The target is a Retrotransposon Copia-like N-terminal domain-containing protein from Escallonia rubra, and the sequence used may represent one domain of it. The site is a mostly helical surface with adjoining loops, where hydrophobic side chains lie among serines and other polar residues. The binder is a nanobody (VHH).

Target sequence: MVTVASSPSSTSCGTNFLPNNENHFPSIKLTRTNYLYWRTQLMPFLHDHSLFGYLDGSIPSPPTELPLEEGQTQPKPNPEFKLWQEKDQILMSLLISSLTDEVSPLLVDASTSREIWDSLSTALLSVSLYSSPKAGGSEC

Starting nanobody: QVQLQESGGGLVQPGGSLRLSCAASGDVSSIFVMGWYRQSPGKQRELVATIGSDGYASHVYSVKGRFTISRENAKNAWYLQMNSLKPEDTGVYYCHAVTRGLYPSWGQGTQVTVSS

Predicted structure:
Amino acid sequence: MVTVASSPSSTSCGTNFLPNNENHFPSIKLTRTNYLYWRTQLMPFLHDHSLFGYLDGSIPSPPTELPLEEGQTQPKPNPEFKLWQEKDQILMSLLISSLTDEVSPLLVDASTSREIWDSLSTALLSVSLYSSPKAGGSEC
Amino acid sequence: QVQLQESGGGLVQPGGSLRLSCAASGDVSSIFVMGWYRQSPGKQRELVATIGSDGYASHVYSVKGRFTISRENAKNAWYLQMNSLKPEDTGVYYCHAVTRGLYPSWGQGTQVTVSS
């Protein structure tokens, strides 16, 4: 069946759930029991904005300074680092905004989006694999 | 575009309180997430708290129970209420807006110093 015109955007609970074609950051909030579902809901957004590489390390932080050139006594700031950091800080704000109070304490001393992502994975992935229903637990 | 201005920083004794303000102008309705960052001496800038356009607030562990981010829609202003301040809270505090189009804006920063 081809249904072209009305991609139903749905609320997350009690309604027909279909992927949102606009690639908005999802409204789901991360709890101790829905990590796999939360991650799955973020992936279309992360893919469509080319942001996942910040989280898995395939877009690593550039050097903060350019190499010294002849005649220089001080290295210069790297403009590529500034651009990378801008994207990373957007992603940090988005990730943190999606956390409930029960999980936000897991983010001790995180300074990059990858550190946030790794902390959540380390704390919650094994719990979600062994103790939660499938990622559809908040499907209603 | 969104422009942000922080205020309310200063010198305070340990255990004291401050309220930081972030005033927004320009395309304020496009703001999806507002956050507070801080940069302590010798450290990288770190996220402290966020509040989304849905009103949901999140705080990092080191400030949970002591800091509260909030929004006053009528004034296009966001606040960080900081109670029970500790010397390790010393730093420059920045507000950071992310629009729905993923365009960021930063304020200029306000100094908070917690010292006896």

All structures and binding outcomes here are computed rather than measured. Residues are numbered sequentially along each chain, without an antibody numbering scheme. Each mutant is made from, and compared with, the best design so far, called the baseline.

In the starting model, all three complementarity-determining regions (CDRs) touch the target helix that includes Gln89 through Ser97. The nanobody framework also meets this helix, through Tyr37, Leu47 and Trp106.

## Mutant 1: V33S

Val33 in CDR1 rests against target Ser93 and Ser97. With serine in its place, predicted affinity is far lower, and no reliable pose emerges. Although its partners are polar, the position probably needs the close fit of valine's two methyl groups more than an added hydroxyl.

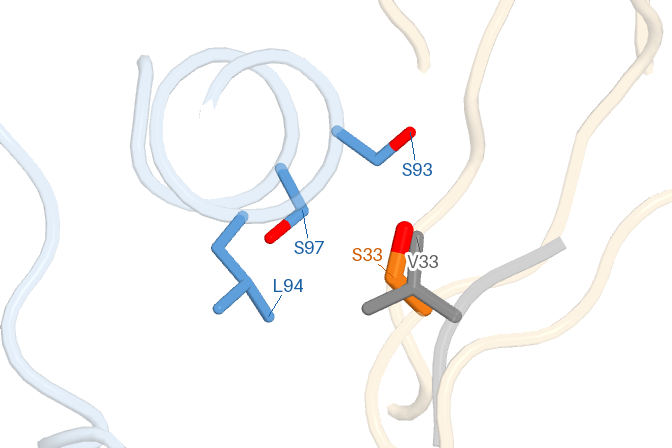
V33S beside target Ser93, Leu94 and Ser97, with the old side chain in gray, the new one in orange and target residues in blue. In every panel, a dashed line is a polar contact in that particular model; the text counts only contacts that most of the models share.

## Mutant 2: F32V/L102N

Phe32 in CDR1 contacts target Phe25 and Leu94, while Leu102 in CDR3 contacts target Phe45 and His49. The double mutant ranks far lower and cannot be placed with confidence. Shrinking one side chain and making the other polar plausibly leaves this hydrophobic patch poorly covered, but the two effects cannot be separated.

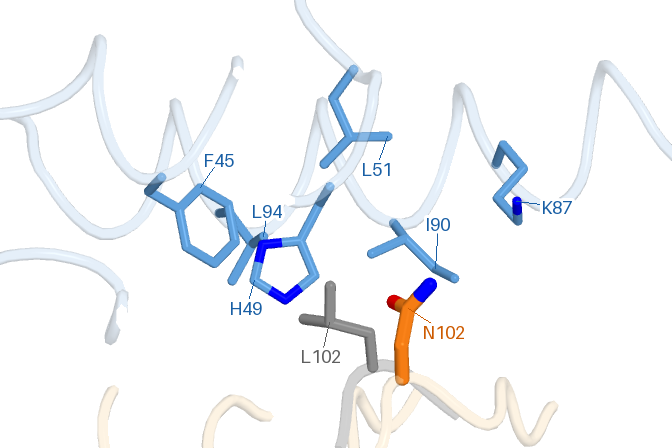
L102N laid onto the baseline pose, near target Phe45, His49, Ile90 and Leu94.

## Mutant 3: V33I

This edit adds one carbon to Val33, the CDR1 neighbor of target Ser93 and Ser97. The predicted effect is negative. Ile33 keeps both contacts and reaches target Leu94, and binder Lys64 gains a contact with target Asp101. These additions do not explain the decline, though the larger side chain may fit less comfortably against the helix.

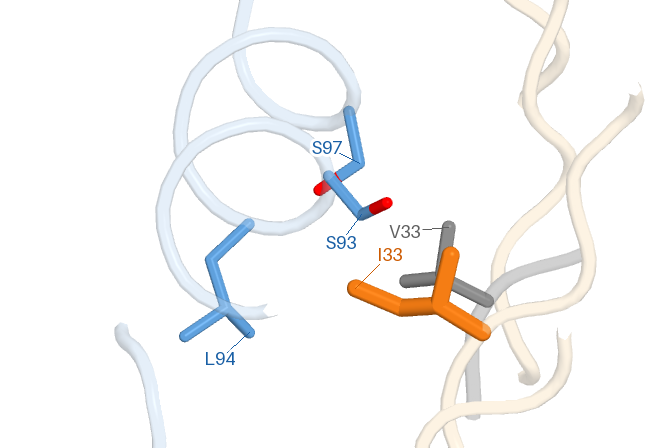
V33I with target Ser93, Leu94 and Ser97.

## Mutant 4: T50P

Proline replaces Thr50, a CDR2 residue lying against target Ser93, Ile96 and Ser97. The modelled interaction gets much weaker. Pro50 still touches Ile96 and Ser97, but both it and binder Val33 lose Ser93. Proline lacks an amide hydrogen and restricts the backbone, so it may distort the strand that presents this surface.

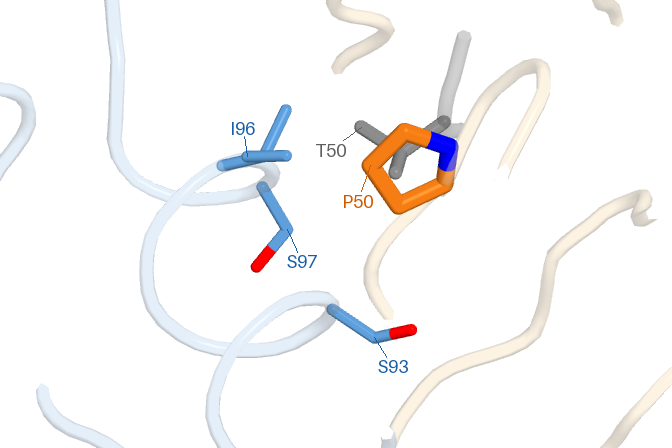
T50P with target Ser93, Ile96 and Ser97.

## Mutant 5: L102F

Leu102, the CDR3 partner of target Phe45 and His49, becomes phenylalanine. The mutant is a poorer predicted binder. The ring retains those partners and adds target Asn23, Phe25 and Leu94, while binder Val33 loses target Ser93. Its bulk may disturb the fit elsewhere, offsetting the wider reach.

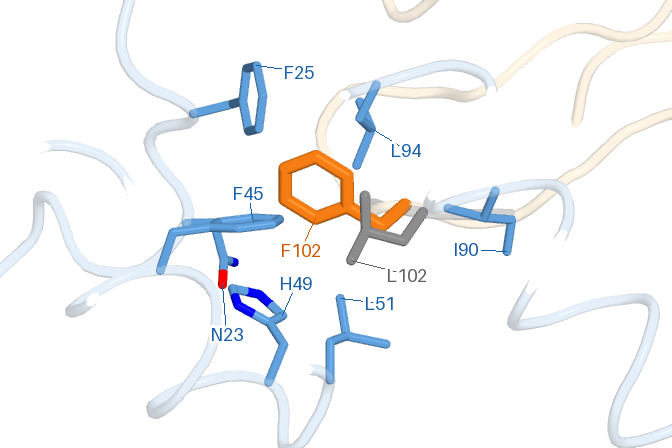
L102F among target Asn23, Phe25, Phe45, His49 and Leu94.

## Mutant 6: S58L

Ser58 in CDR2 touches target Ile96 and hydrogen-bonds to the target backbone at Ile96 and Leu99. Leucine here has a strongly negative predicted effect, and the pose becomes uncertain. A likely reason is that leucine cannot form side-chain hydrogen bonds and needs more room than this close approach allows.

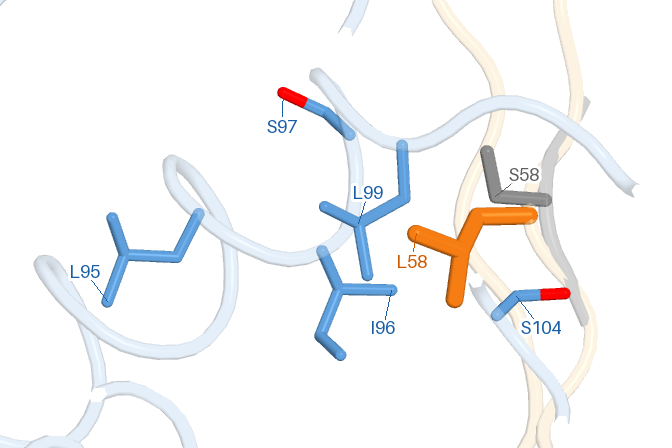
S58L laid onto the baseline pose, near target Ile96, Ser97 and Leu99.

## Mutant 7: A57G

Ala57 in CDR2 only grazes target Asp101. With its methyl group removed, the design ranks lower. Gly57 makes the same marginal contact, but the pose shifts. Glycine's flexibility may loosen the segment between binder Tyr56 and Ser58, both of which engage the target.

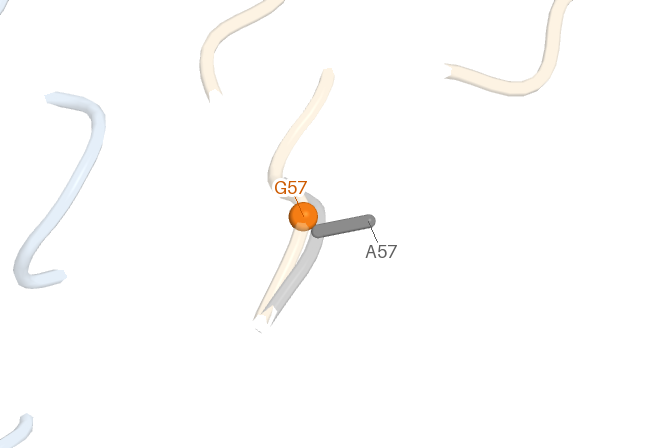
A57G, with no target residue near enough to be drawn.

## Mutant 8: D54G

Asp54 in CDR2 forms a salt bridge with target Lys29. The glycine mutant is a far poorer predicted binder, with no dependable placement on the target. Loss of the charge pair may be responsible, as may a change in the shape of the CDR2 turn.

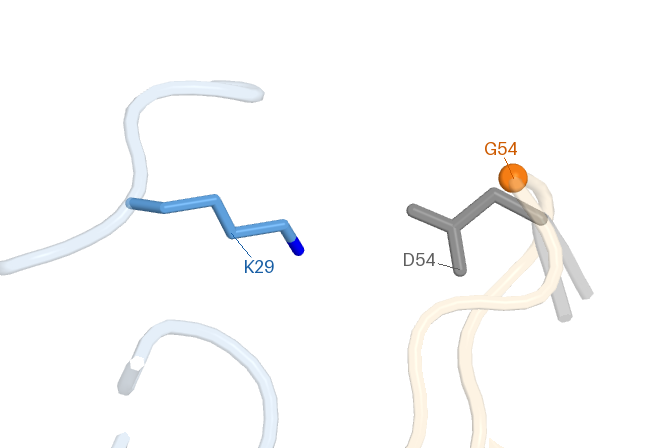
D54G with target Lys29.

## Mutant 9: F32P

Proline takes the place of Phe32, whose ring lies against target Phe25 and Leu94. Predicted affinity is much lower, and the model settles on no trustworthy pose. The edit probably sacrifices aromatic packing and may also bend CDR1. This agrees with mutant 2, which also lacks the ring.

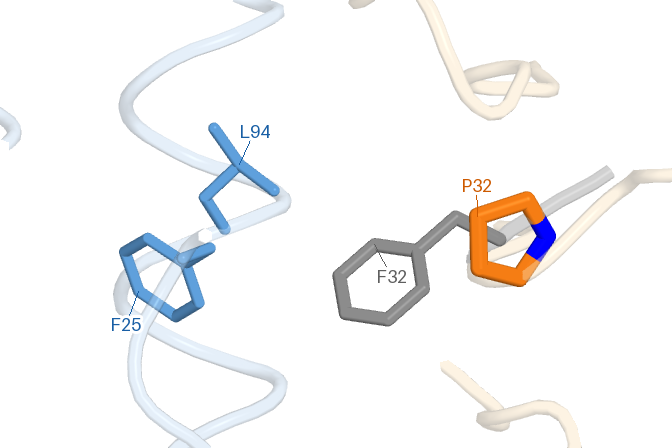
F32P with target Phe25 and Leu94.

## Mutant 10: H59N

His59 in CDR2 hydrogen-bonds through its backbone to target Ser104. With asparagine, the modelled interaction gets weaker. The nanobody adopts a different pose, in which Asn59 has no persistent target contact. Even a backbone bond may depend on the side chain to hold the local conformation.

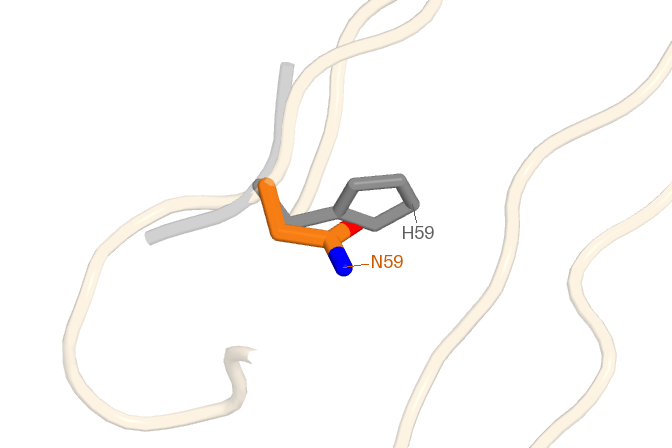
H59N with the baseline binder laid onto the new pose and no target residue within drawing range.

## Mutant 11: D54V

Asp54, the salt-bridge partner of target Lys29, now becomes valine. This mutant ranks far lower, and its pose is unresolved. Since flexible glycine and branched valine fare alike, the likely cause is the loss of aspartate itself, whether for its charge or its suitability for turns.

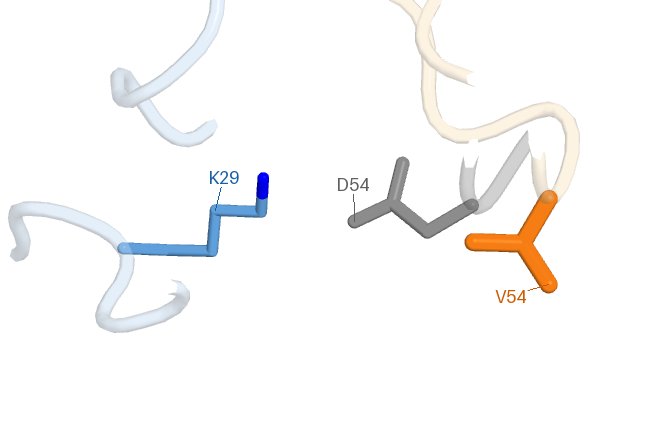
D54V laid onto the baseline pose, beside target Lys29.

## Mutant 12: T50D/L102I

Thr50 meets target Ser93, Ile96 and Ser97, and Leu102 meets target Phe45 and His49. Editing both has a large negative predicted effect and leaves no reliable pose. Burying a carboxylate beside Ile96 could be costly, and isoleucine's different branching could spoil the CDR3 fit, but neither edit is tested alone.

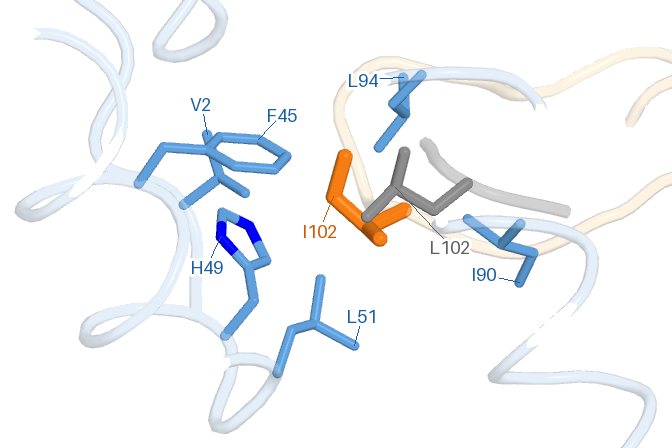
L102I with target Phe45, His49, Ile90 and Leu94.

## Mutant 13: H96N

His96 in CDR3 forms a hydrogen bond with target Ser93. Predicted affinity is lower with asparagine. Asn96 makes no lasting target contact, binder Val33 loses target Ser93 and Ser97, and binder Trp106 loses target Gln89. Asparagine appears too short to preserve the bond, which may help seat the surrounding residues.

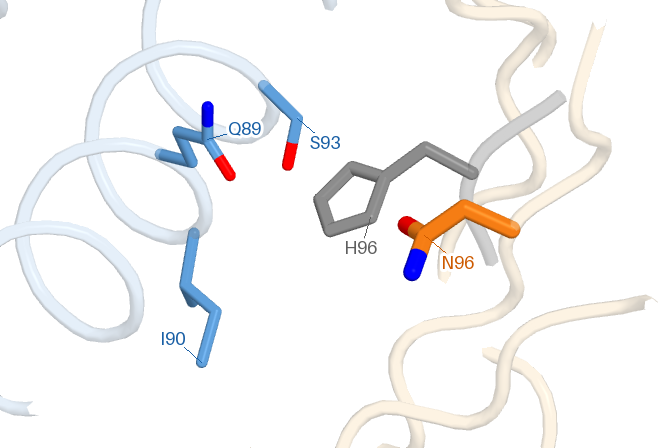
H96N with target Gln89, Ile90 and Ser93.

## Mutant 14: P104N

Pro104 in CDR3 sits against target Glu86 and Ile90. Asparagine here gives a poorer predicted binder, so the starting design is still the baseline. In a changed pose, Asn104 touches target Ile96 and hydrogen-bonds to the target backbone at Ile96 and Ser97. These bonds apparently do not make up for leaving the original arrangement.

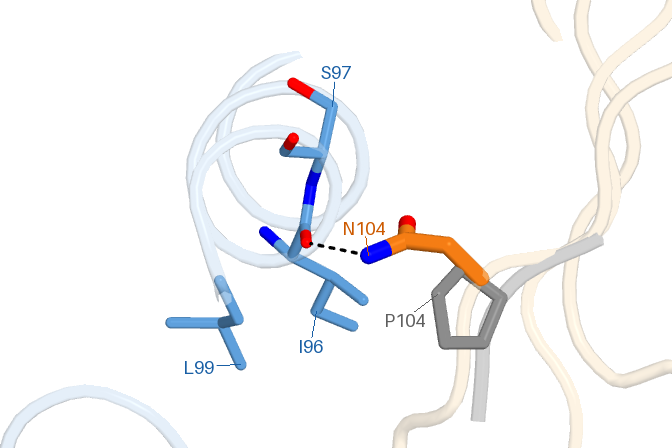
P104N with the baseline binder laid onto the new pose, near target Ile96, Ser97 and Leu99.

## Mutant 15: R100K/P104S

Both edits fall in CDR3, where Arg100 has no consistent target contact and Pro104 touches target Glu86 and Ile90. The mutant ranks higher and becomes the baseline. Lys100 also lacks a consistent partner, binder Ser104 keeps only Ile90, and binder Val33 loses target Ser93. The contacts do not explain the gain, and neither edit can be credited separately.

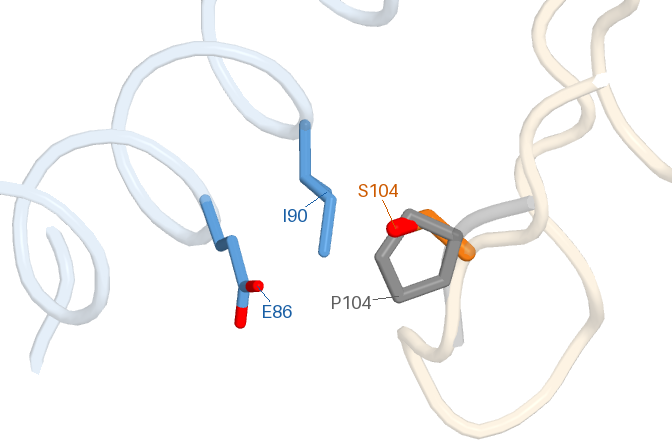
P104S with target Glu86 and Ile90.

## Mutant 16: G101S

Gly101 in CDR3 has no stable contact with the target. Replacing it with serine has a positive predicted effect, and the edit is carried forward. Ser101 makes no stable contact either, and binder Leu47 loses target Met92. The benefit may be indirect, with serine limiting loop flexibility next to binder Leu102.

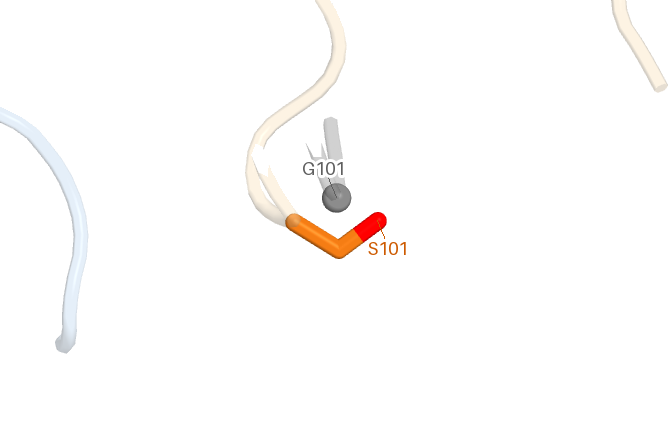
G101S, with no target residue close enough to appear.

## Mutant 17: G52R

Arginine replaces Gly52, a CDR2 residue without a regular target partner. Predicted affinity is higher, and the edit is kept. Arg52 lies against target Phe25 and Ser97 and hydrogen-bonds to both the backbone and side chain of Ser97. Binder Tyr56 trades its contact with target Thr100 for a hydrogen bond to the backbone of target Leu99.

The new positive charge sits near target Lys29, whose salt bridge to binder Asp54 disappears. The added packing and hydrogen bonds seem to outweigh both costs.

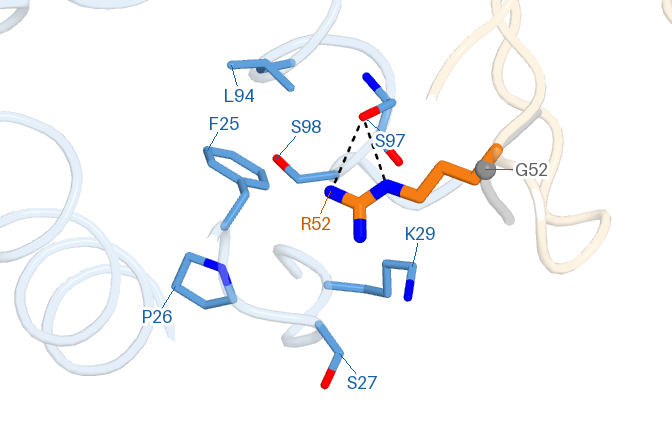
G52R with target Phe25, Lys29, Leu94 and Ser97.

## The resulting design

The best design is mutant 17, which carries G52R/R100K/G101S/P104S. It ranks far higher than the start, and its interface is predicted with confidence.

Final nanobody: QVQLQESGGGLVQPGGSLRLSCAASGDVSSIFVMGWYRQSPGKQRELVATIRSDGYASHVYSVKGRFTISRENAKNAWYLQMNSLKPEDTGVYYCHAVTKSLYSSWGQGTQVTVSS

In this model, target Asn23 hydrogen-bonds with the backbone of binder Lys100 and touches binder Leu102. Binder Lys64 contacts target Asp101, and binder Leu47 again reaches target Met92.

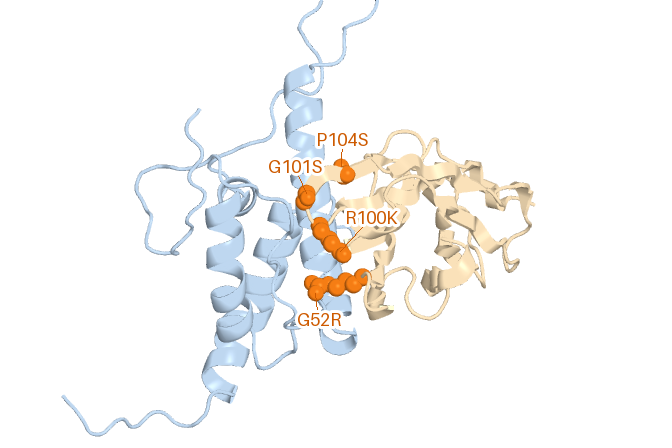
The whole final complex, with the target in pale blue, the binder in pale orange and side chains that differ from the start as orange spheres.

The predictions favor hydrophobic side chains of the appropriate size: binder Phe32 against target Phe25 and Leu94, and binder Leu102 against target Phe45 and His49. Along the central helix, they favor compact Val33 and Thr50, together with hydrogen bonds from binder His96 to target Ser93, binder Arg52 to target Ser97, and binder Ser58 to the target backbone. Framework Tyr37, Leu47 and Trp106 and CDR3 Val98 also line this helix, but no edit tests them.

In CDR2, Ala57, His59 and Asp54 are preferred to the replacements tried. Because the final model lacks the Asp54 salt bridge, that residue may serve partly to shape the loop, although it is not retested alongside Arg52. In CDR3, the predictions favor Ser101 and the combination of Lys100 with Ser104.

The changes to avoid, according to these models, are proline at binder position 32 or 50, serine or isoleucine at 33, added bulk at 58 or 102, and asparagine at 96 or 104. Touching more of the target does not by itself raise predicted affinity. The one gain readily traced to new contacts comes from a long side chain that supplies both packing and hydrogen bonds where glycine offers neither.